The target is a DUF6197 family protein from Streptomyces: MPGTADILRTAAHHINAAGLNTGNQFIDPTTRSIDISAAIYVAAEVTCPNEFHTDELTSLEIIAASAPAMTAIRALSDSLDTGPCFTVIAPGHEVPDYIEHVSNWSATTPVFGDRPPNAAEVIGALLRAANLADTTSAVPQQRAA

The starting design is an 81-residue minibinder: SSWFYKGKVRNQLGLGQPAFNMLRSLLENGADPREIMDKLRQAIARAEANIAEAQDEESRAKFRELKGKFEELYREAEAAA

The site includes a patch around the target's Phe26, Glu56 and Leu60, a region around Cys85, Glu100 and Asn104, and a loop carrying Val111 and Phe112. The binder meets them with its first two helices. All structures and outcomes here are computed predictions, with no assay behind them. Each trial edits the best design so far, called the reference.

## Trial 1: N11Q

The binder's Asn11, in helix 1, hydrogen-bonds to the target's Thr108 and the backbone of Asn104. With glutamine, the design is superior by the score and becomes the reference. Gln11 rests against His101, Asn104 and Thr108, while the binder's Gln12 gains a hydrogen bond to the Thr109 backbone. The longer reach may compensate for the original bonds.

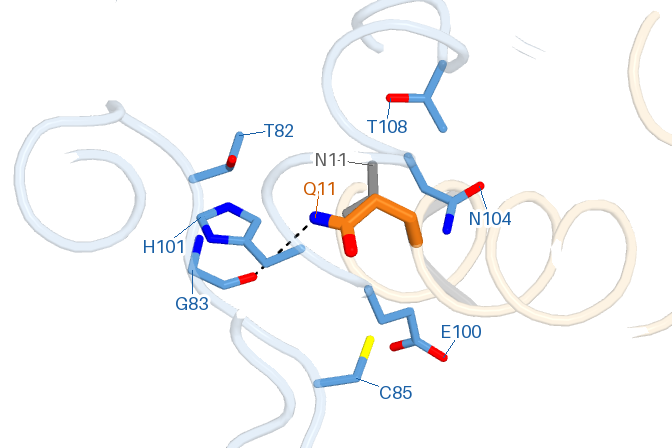
N11Q near target His101, Asn104 and Thr108, with the old side chain gray, the new one orange and target residues blue. Throughout, dashed lines are the polar contacts of just the one model drawn; only those that persist from model to model count as bonds in the text.

## Trial 2: G14L

Gly14, in the binder's first helix, has no stable target contact. Leucine leaves the score about level and is not kept. It reaches the target's Cys85, apparently to little effect.

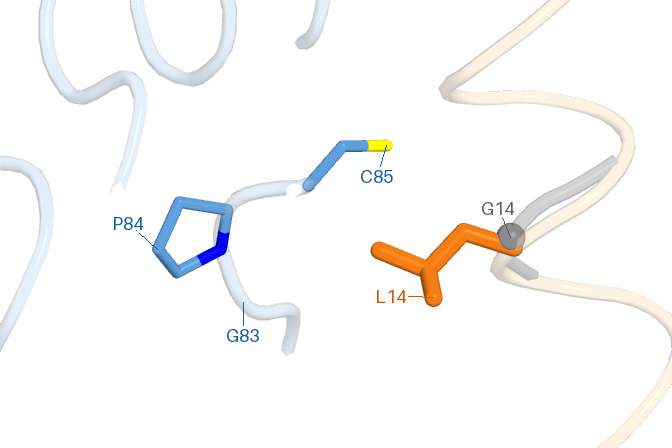
G14L beside target Gly83, Pro84 and Cys85.

## Trial 3: R10L

The binder's Arg10 lies against the target's Cys85 and forms a salt bridge with Glu100. By the model, the leucine variant is far less likely to bind. No reliable pose emerges, plausibly because leucine cannot pair with the acidic Glu100.

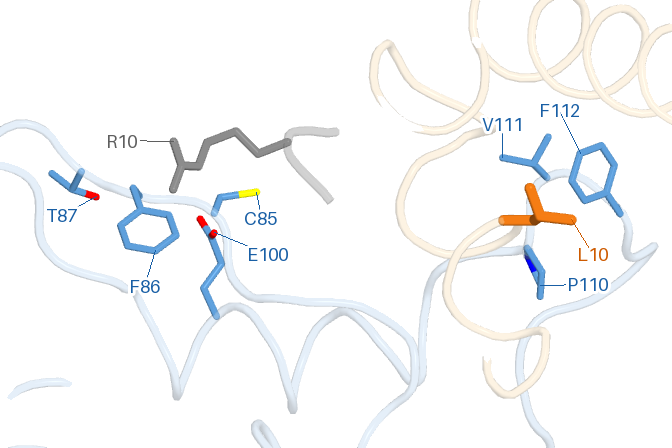
R10L laid onto the reference pose, near target Cys85, Phe86 and Glu100.

## Trial 4: F4M+A43Q

The binder's Phe4 nestles among target residues including Gln25, Phe26 and Glu56, while Ala43, in helix 2, grazes Val111 and Phe112. The pair is far inferior by the score. The binder's placement becomes uncertain, and this trial cannot divide the blame.

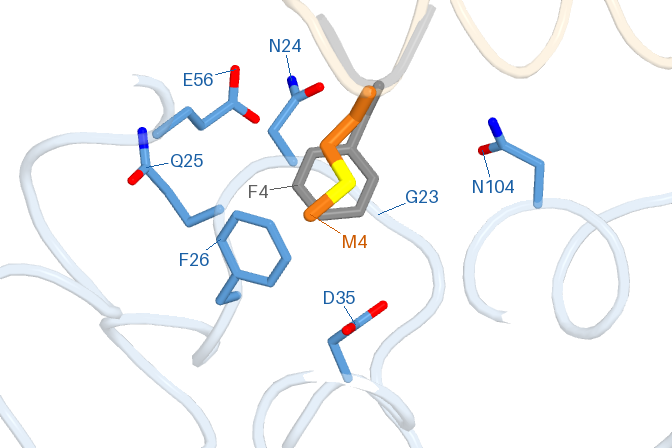
F4M among target Gln25, Phe26, Asp35 and Glu56.

## Trial 5: W3R

Early in helix 1, the binder's Trp3 touches the target's Phe26, Leu60, Ile99, Glu100 and Ser103. Arginine makes binding far less likely, by the model, which cannot settle on a pose. A flexible, charged side chain probably suits this largely hydrophobic patch less than a broad ring does.

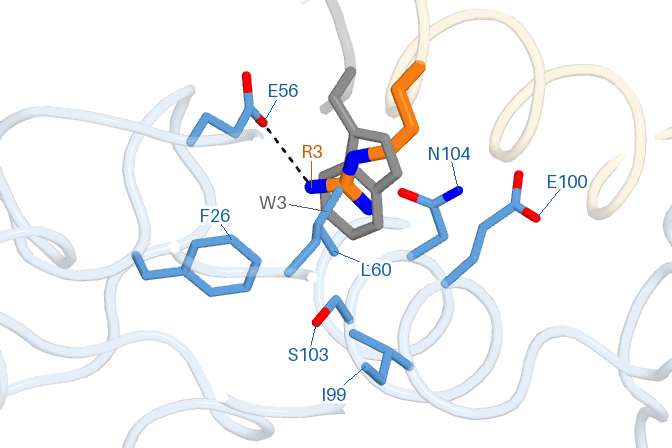
W3R near target Phe26, Leu60 and Ile99.

## Trial 6: R10S

Serine now replaces the binder's Arg10, the partner of the target's Cys85 and Glu100. The result is far inferior by the score, again without a dependable pose. Neither a hydrophobic nor a small polar residue substitutes, suggesting that arginine's charge and reach matter.

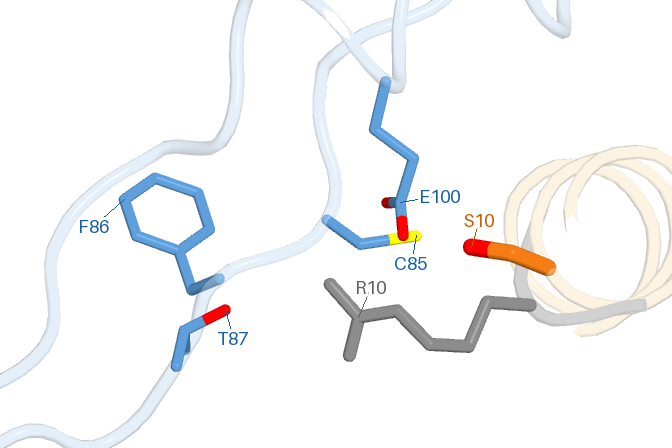
R10S laid onto the reference pose, near target Cys85, Thr87 and Glu100.

## Trial 7: P18N

Pro18 sits within the binder's first helix, without a lasting target contact. The asparagine variant is more likely to bind, by the model, and becomes the reference. Asn18 also stays clear of the target. Elsewhere, the binder's Gln42 and Arg46 gain contacts with Phe112 and Val111 respectively, and its Gln12 loses the bond to Thr109. Proline disrupts helical hydrogen bonding, so removing it may let the helices settle better.

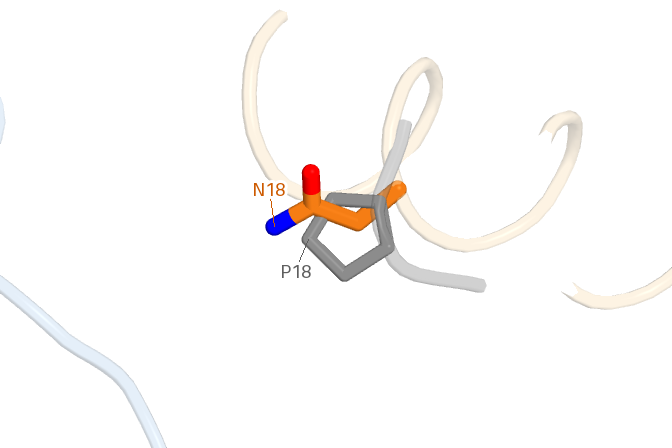
P18N, with no target residue close enough to draw.

## Trial 8: L23F

The binder's Leu23, in helix 1, leans on the target's Phe112. Phenylalanine proves far inferior by the score. It still touches Phe112, but the binder's Ala19 no longer does, so the larger ring may crowd a snug fit.

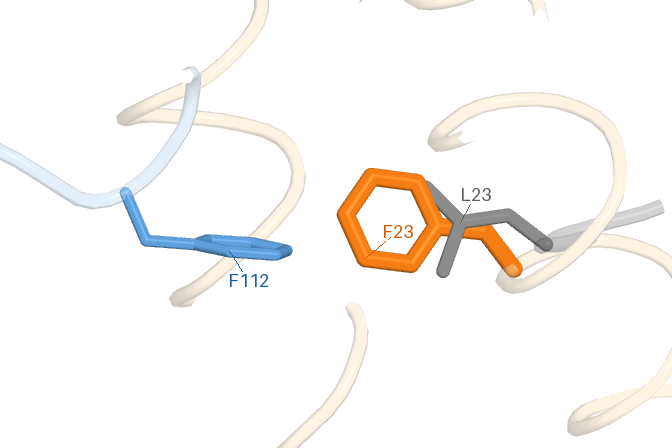
L23F beside target Phe112.

## Trial 9: Q11G+R46Q

The binder's Gln11 touches the target's Asn104 and Thr108. Its Arg46, in helix 2, meets Thr109 and Val111 and hydrogen-bonds to the Gly113 backbone. Together, the edits leave the design far less likely to bind, by the model.

Gly11 makes no consistent contact, and Gln46 only brushes the loop. The binder's Arg10 loses its packing against Glu100, and a backbone bond to Asn104 shifts from binder Lys8 to Gly7. Either shortened side chain, or both, could be responsible.

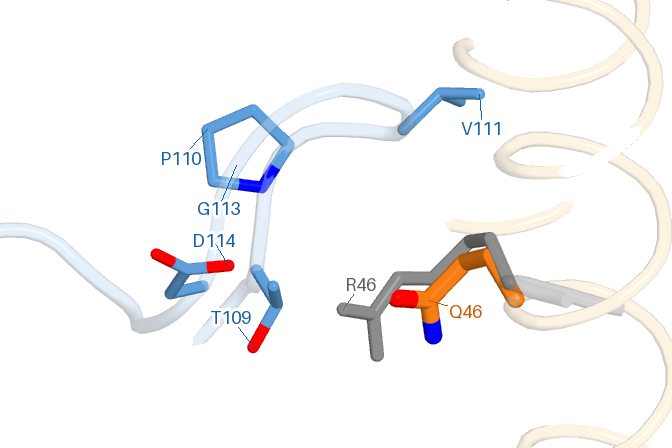
R46Q near target Thr109, Val111 and Gly113.

## Trial 10: F4M

This time the binder's Phe4, which contacts the target's Gly23, Gln25, Phe26, Asp35 and Glu56, changes alone. The variant is inferior by the score. Methionine retains only Phe26 and Glu56, and the binder's Trp3 loses Ser103, suggesting that a flat ring fills this space better. The steeper drop in trial 4 hints that A43Q added harm, though the reference has since changed.

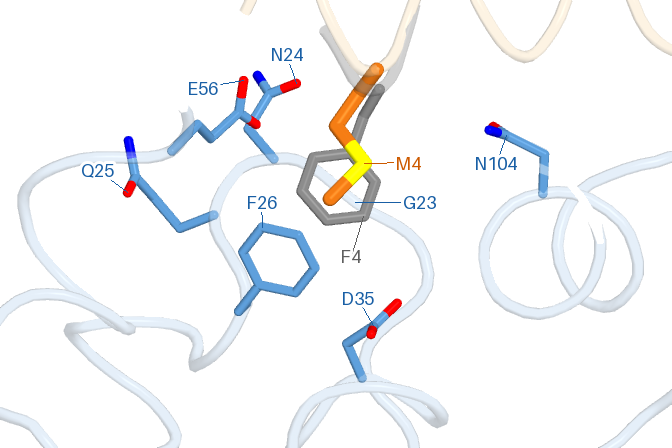
F4M near target Gly23, Phe26 and Glu56.

## Trial 11: L15A

Leu15, in the binder's first helix, touches the target's Thr82. By the model, the alanine variant is about as likely to bind, and the reference stands. Ala15 just skims Val111, while the binder's Phe4 picks up Asn24. The Thr82 contact seems dispensable.

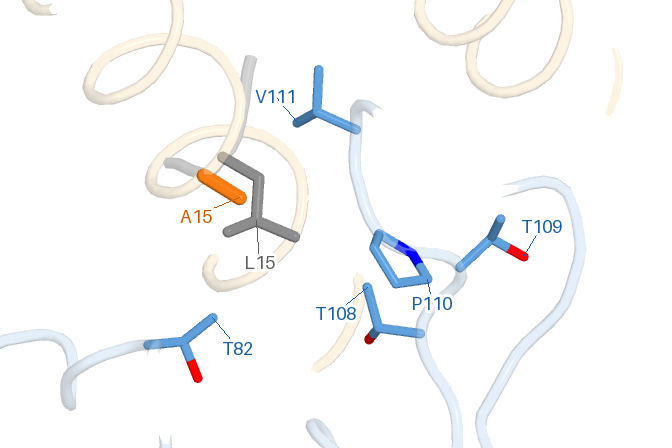
L15A near target Thr82 and Val111.

## Trial 12: Q11H

Histidine replaces the binder's Gln11, next to the target's Asn104 and Thr108. The score is essentially unchanged, so glutamine stays. His11 keeps both neighbors and adds Thr82 and Trp105, a reminder that extra contacts need not improve a design.

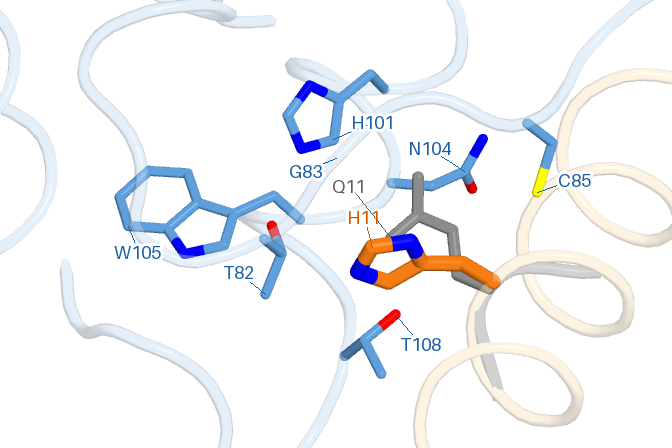
Q11H among target Thr82, Asn104, Trp105 and Thr108.

## Trial 13: Q11R

The same binder glutamine, against the target's Asn104 and Thr108, becomes arginine. Binding is about equally likely, by the model, and the edit is not carried forward. Arg11 forms a salt bridge with Glu100 and a hydrogen bond to the Gly83 backbone. Losses elsewhere may offset these gains, as the binder's Trp3 and Phe4 part from Ser103 and Asp35 respectively.

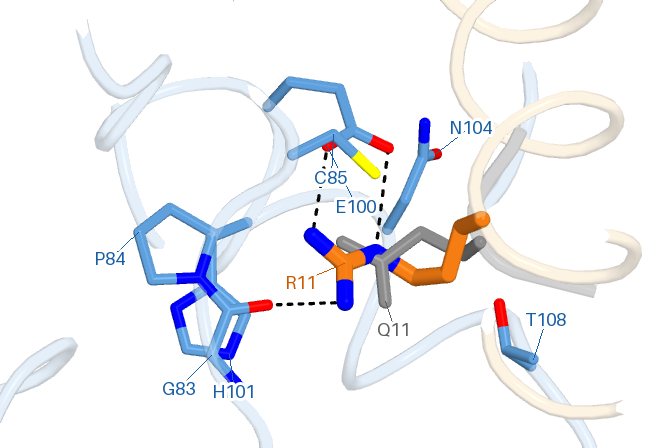
Q11R near target Gly83, Glu100 and Asn104.

## Trial 14: Q42W

In helix 2, the binder's Gln42 flanks the target's Phe112. Tryptophan here is inferior by the score. It touches both Phe112 and Gly113, so the contacts do not explain the decline.

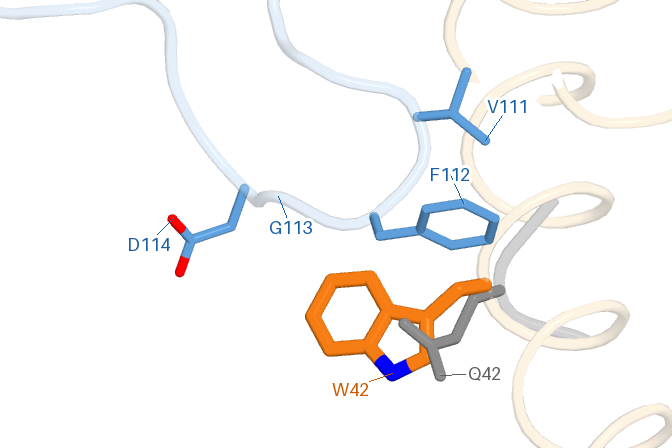
Q42W beside target Phe112 and Gly113.

## Trial 15: G14L+F63L

Neither the binder's Gly14 nor its Phe63, in helix 3, holds a contact with the target. The combination is superior by the score and becomes the reference. Leu14 meets the target's Cys85, Leu63 stays off the interface, and the binder's Gln11 trades its Asn104 contact for a hydrogen bond to the Gly83 backbone. G14L alone was neutral on an earlier reference, so the gain could reflect F63L, the pairing or the changed background.

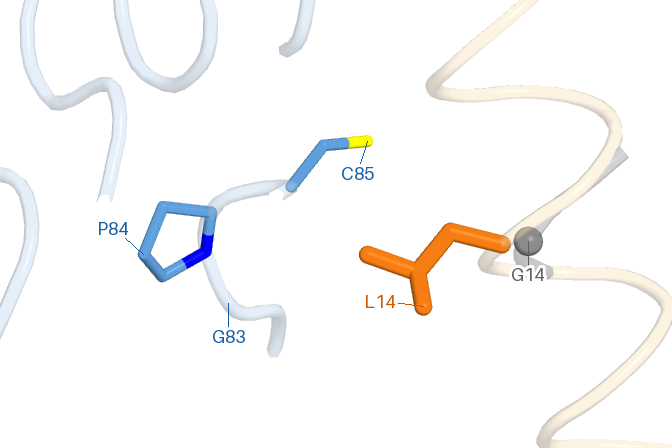
G14L near target Gly83, Pro84 and Cys85.

## Trial 16: N21D

The binder's Asn21, in helix 1, has no regular partner on the target. Aspartate is comparable by the score and is not adopted. It finds no partner either, which may be why the added charge matters little.

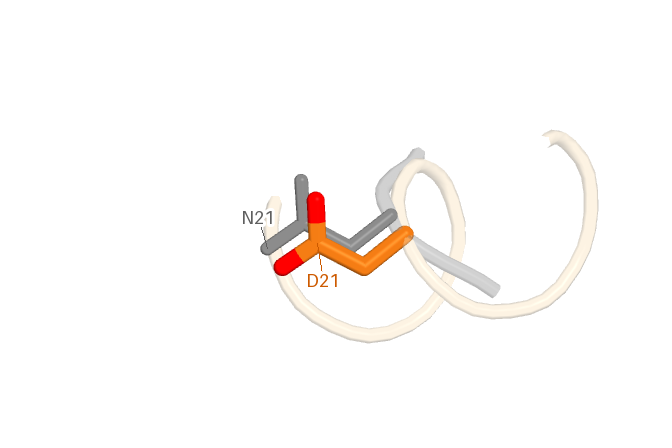
N21D, with no target residue near enough to show.

## What this target wants

The best design carries N11Q+G14L+P18N+F63L and is far superior to the start by the score: SSWFYKGKVRQQLLLGQNAFNMLRSLLENGADPREIMDKLRQAIARAEANIAEAQDEESRAKLRELKGKFEELYREAEAAA

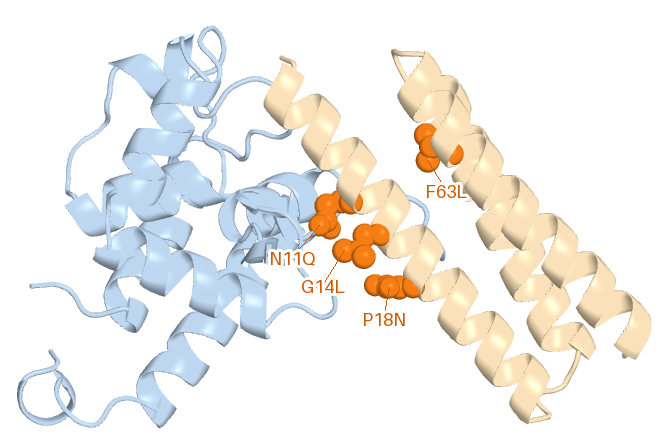
The final complex, with the target pale blue, the binder pale orange and side chains changed from the start as orange spheres.

The predictions favor aromatic rings early in binder helix 1: Trp3 against the target's Phe26, Leu60 and Ile99, and Phe4 against the loop from Gly23 to Phe26. They also favor a long, positive Arg10 paired with the target's Glu100. At binder position 11, glutamine outperforms asparagine, and histidine or arginine does about as well as glutamine.

In the final interface, which is modelled with confidence, the binder's Ala19, Met22, Leu23, Lys39 and Gln42 surround the target's Phe112. Binder Arg46 holds the same loop and looks worth keeping, though it is never edited alone. The model also prefers asparagine to proline at binder position 18, and leucines at 14 and 63 taken together.

The predictions argue against removing the binder's rings at 3 and 4, putting a shorter, neutral residue at 10, or adding bulky aromatics at 23 and 42.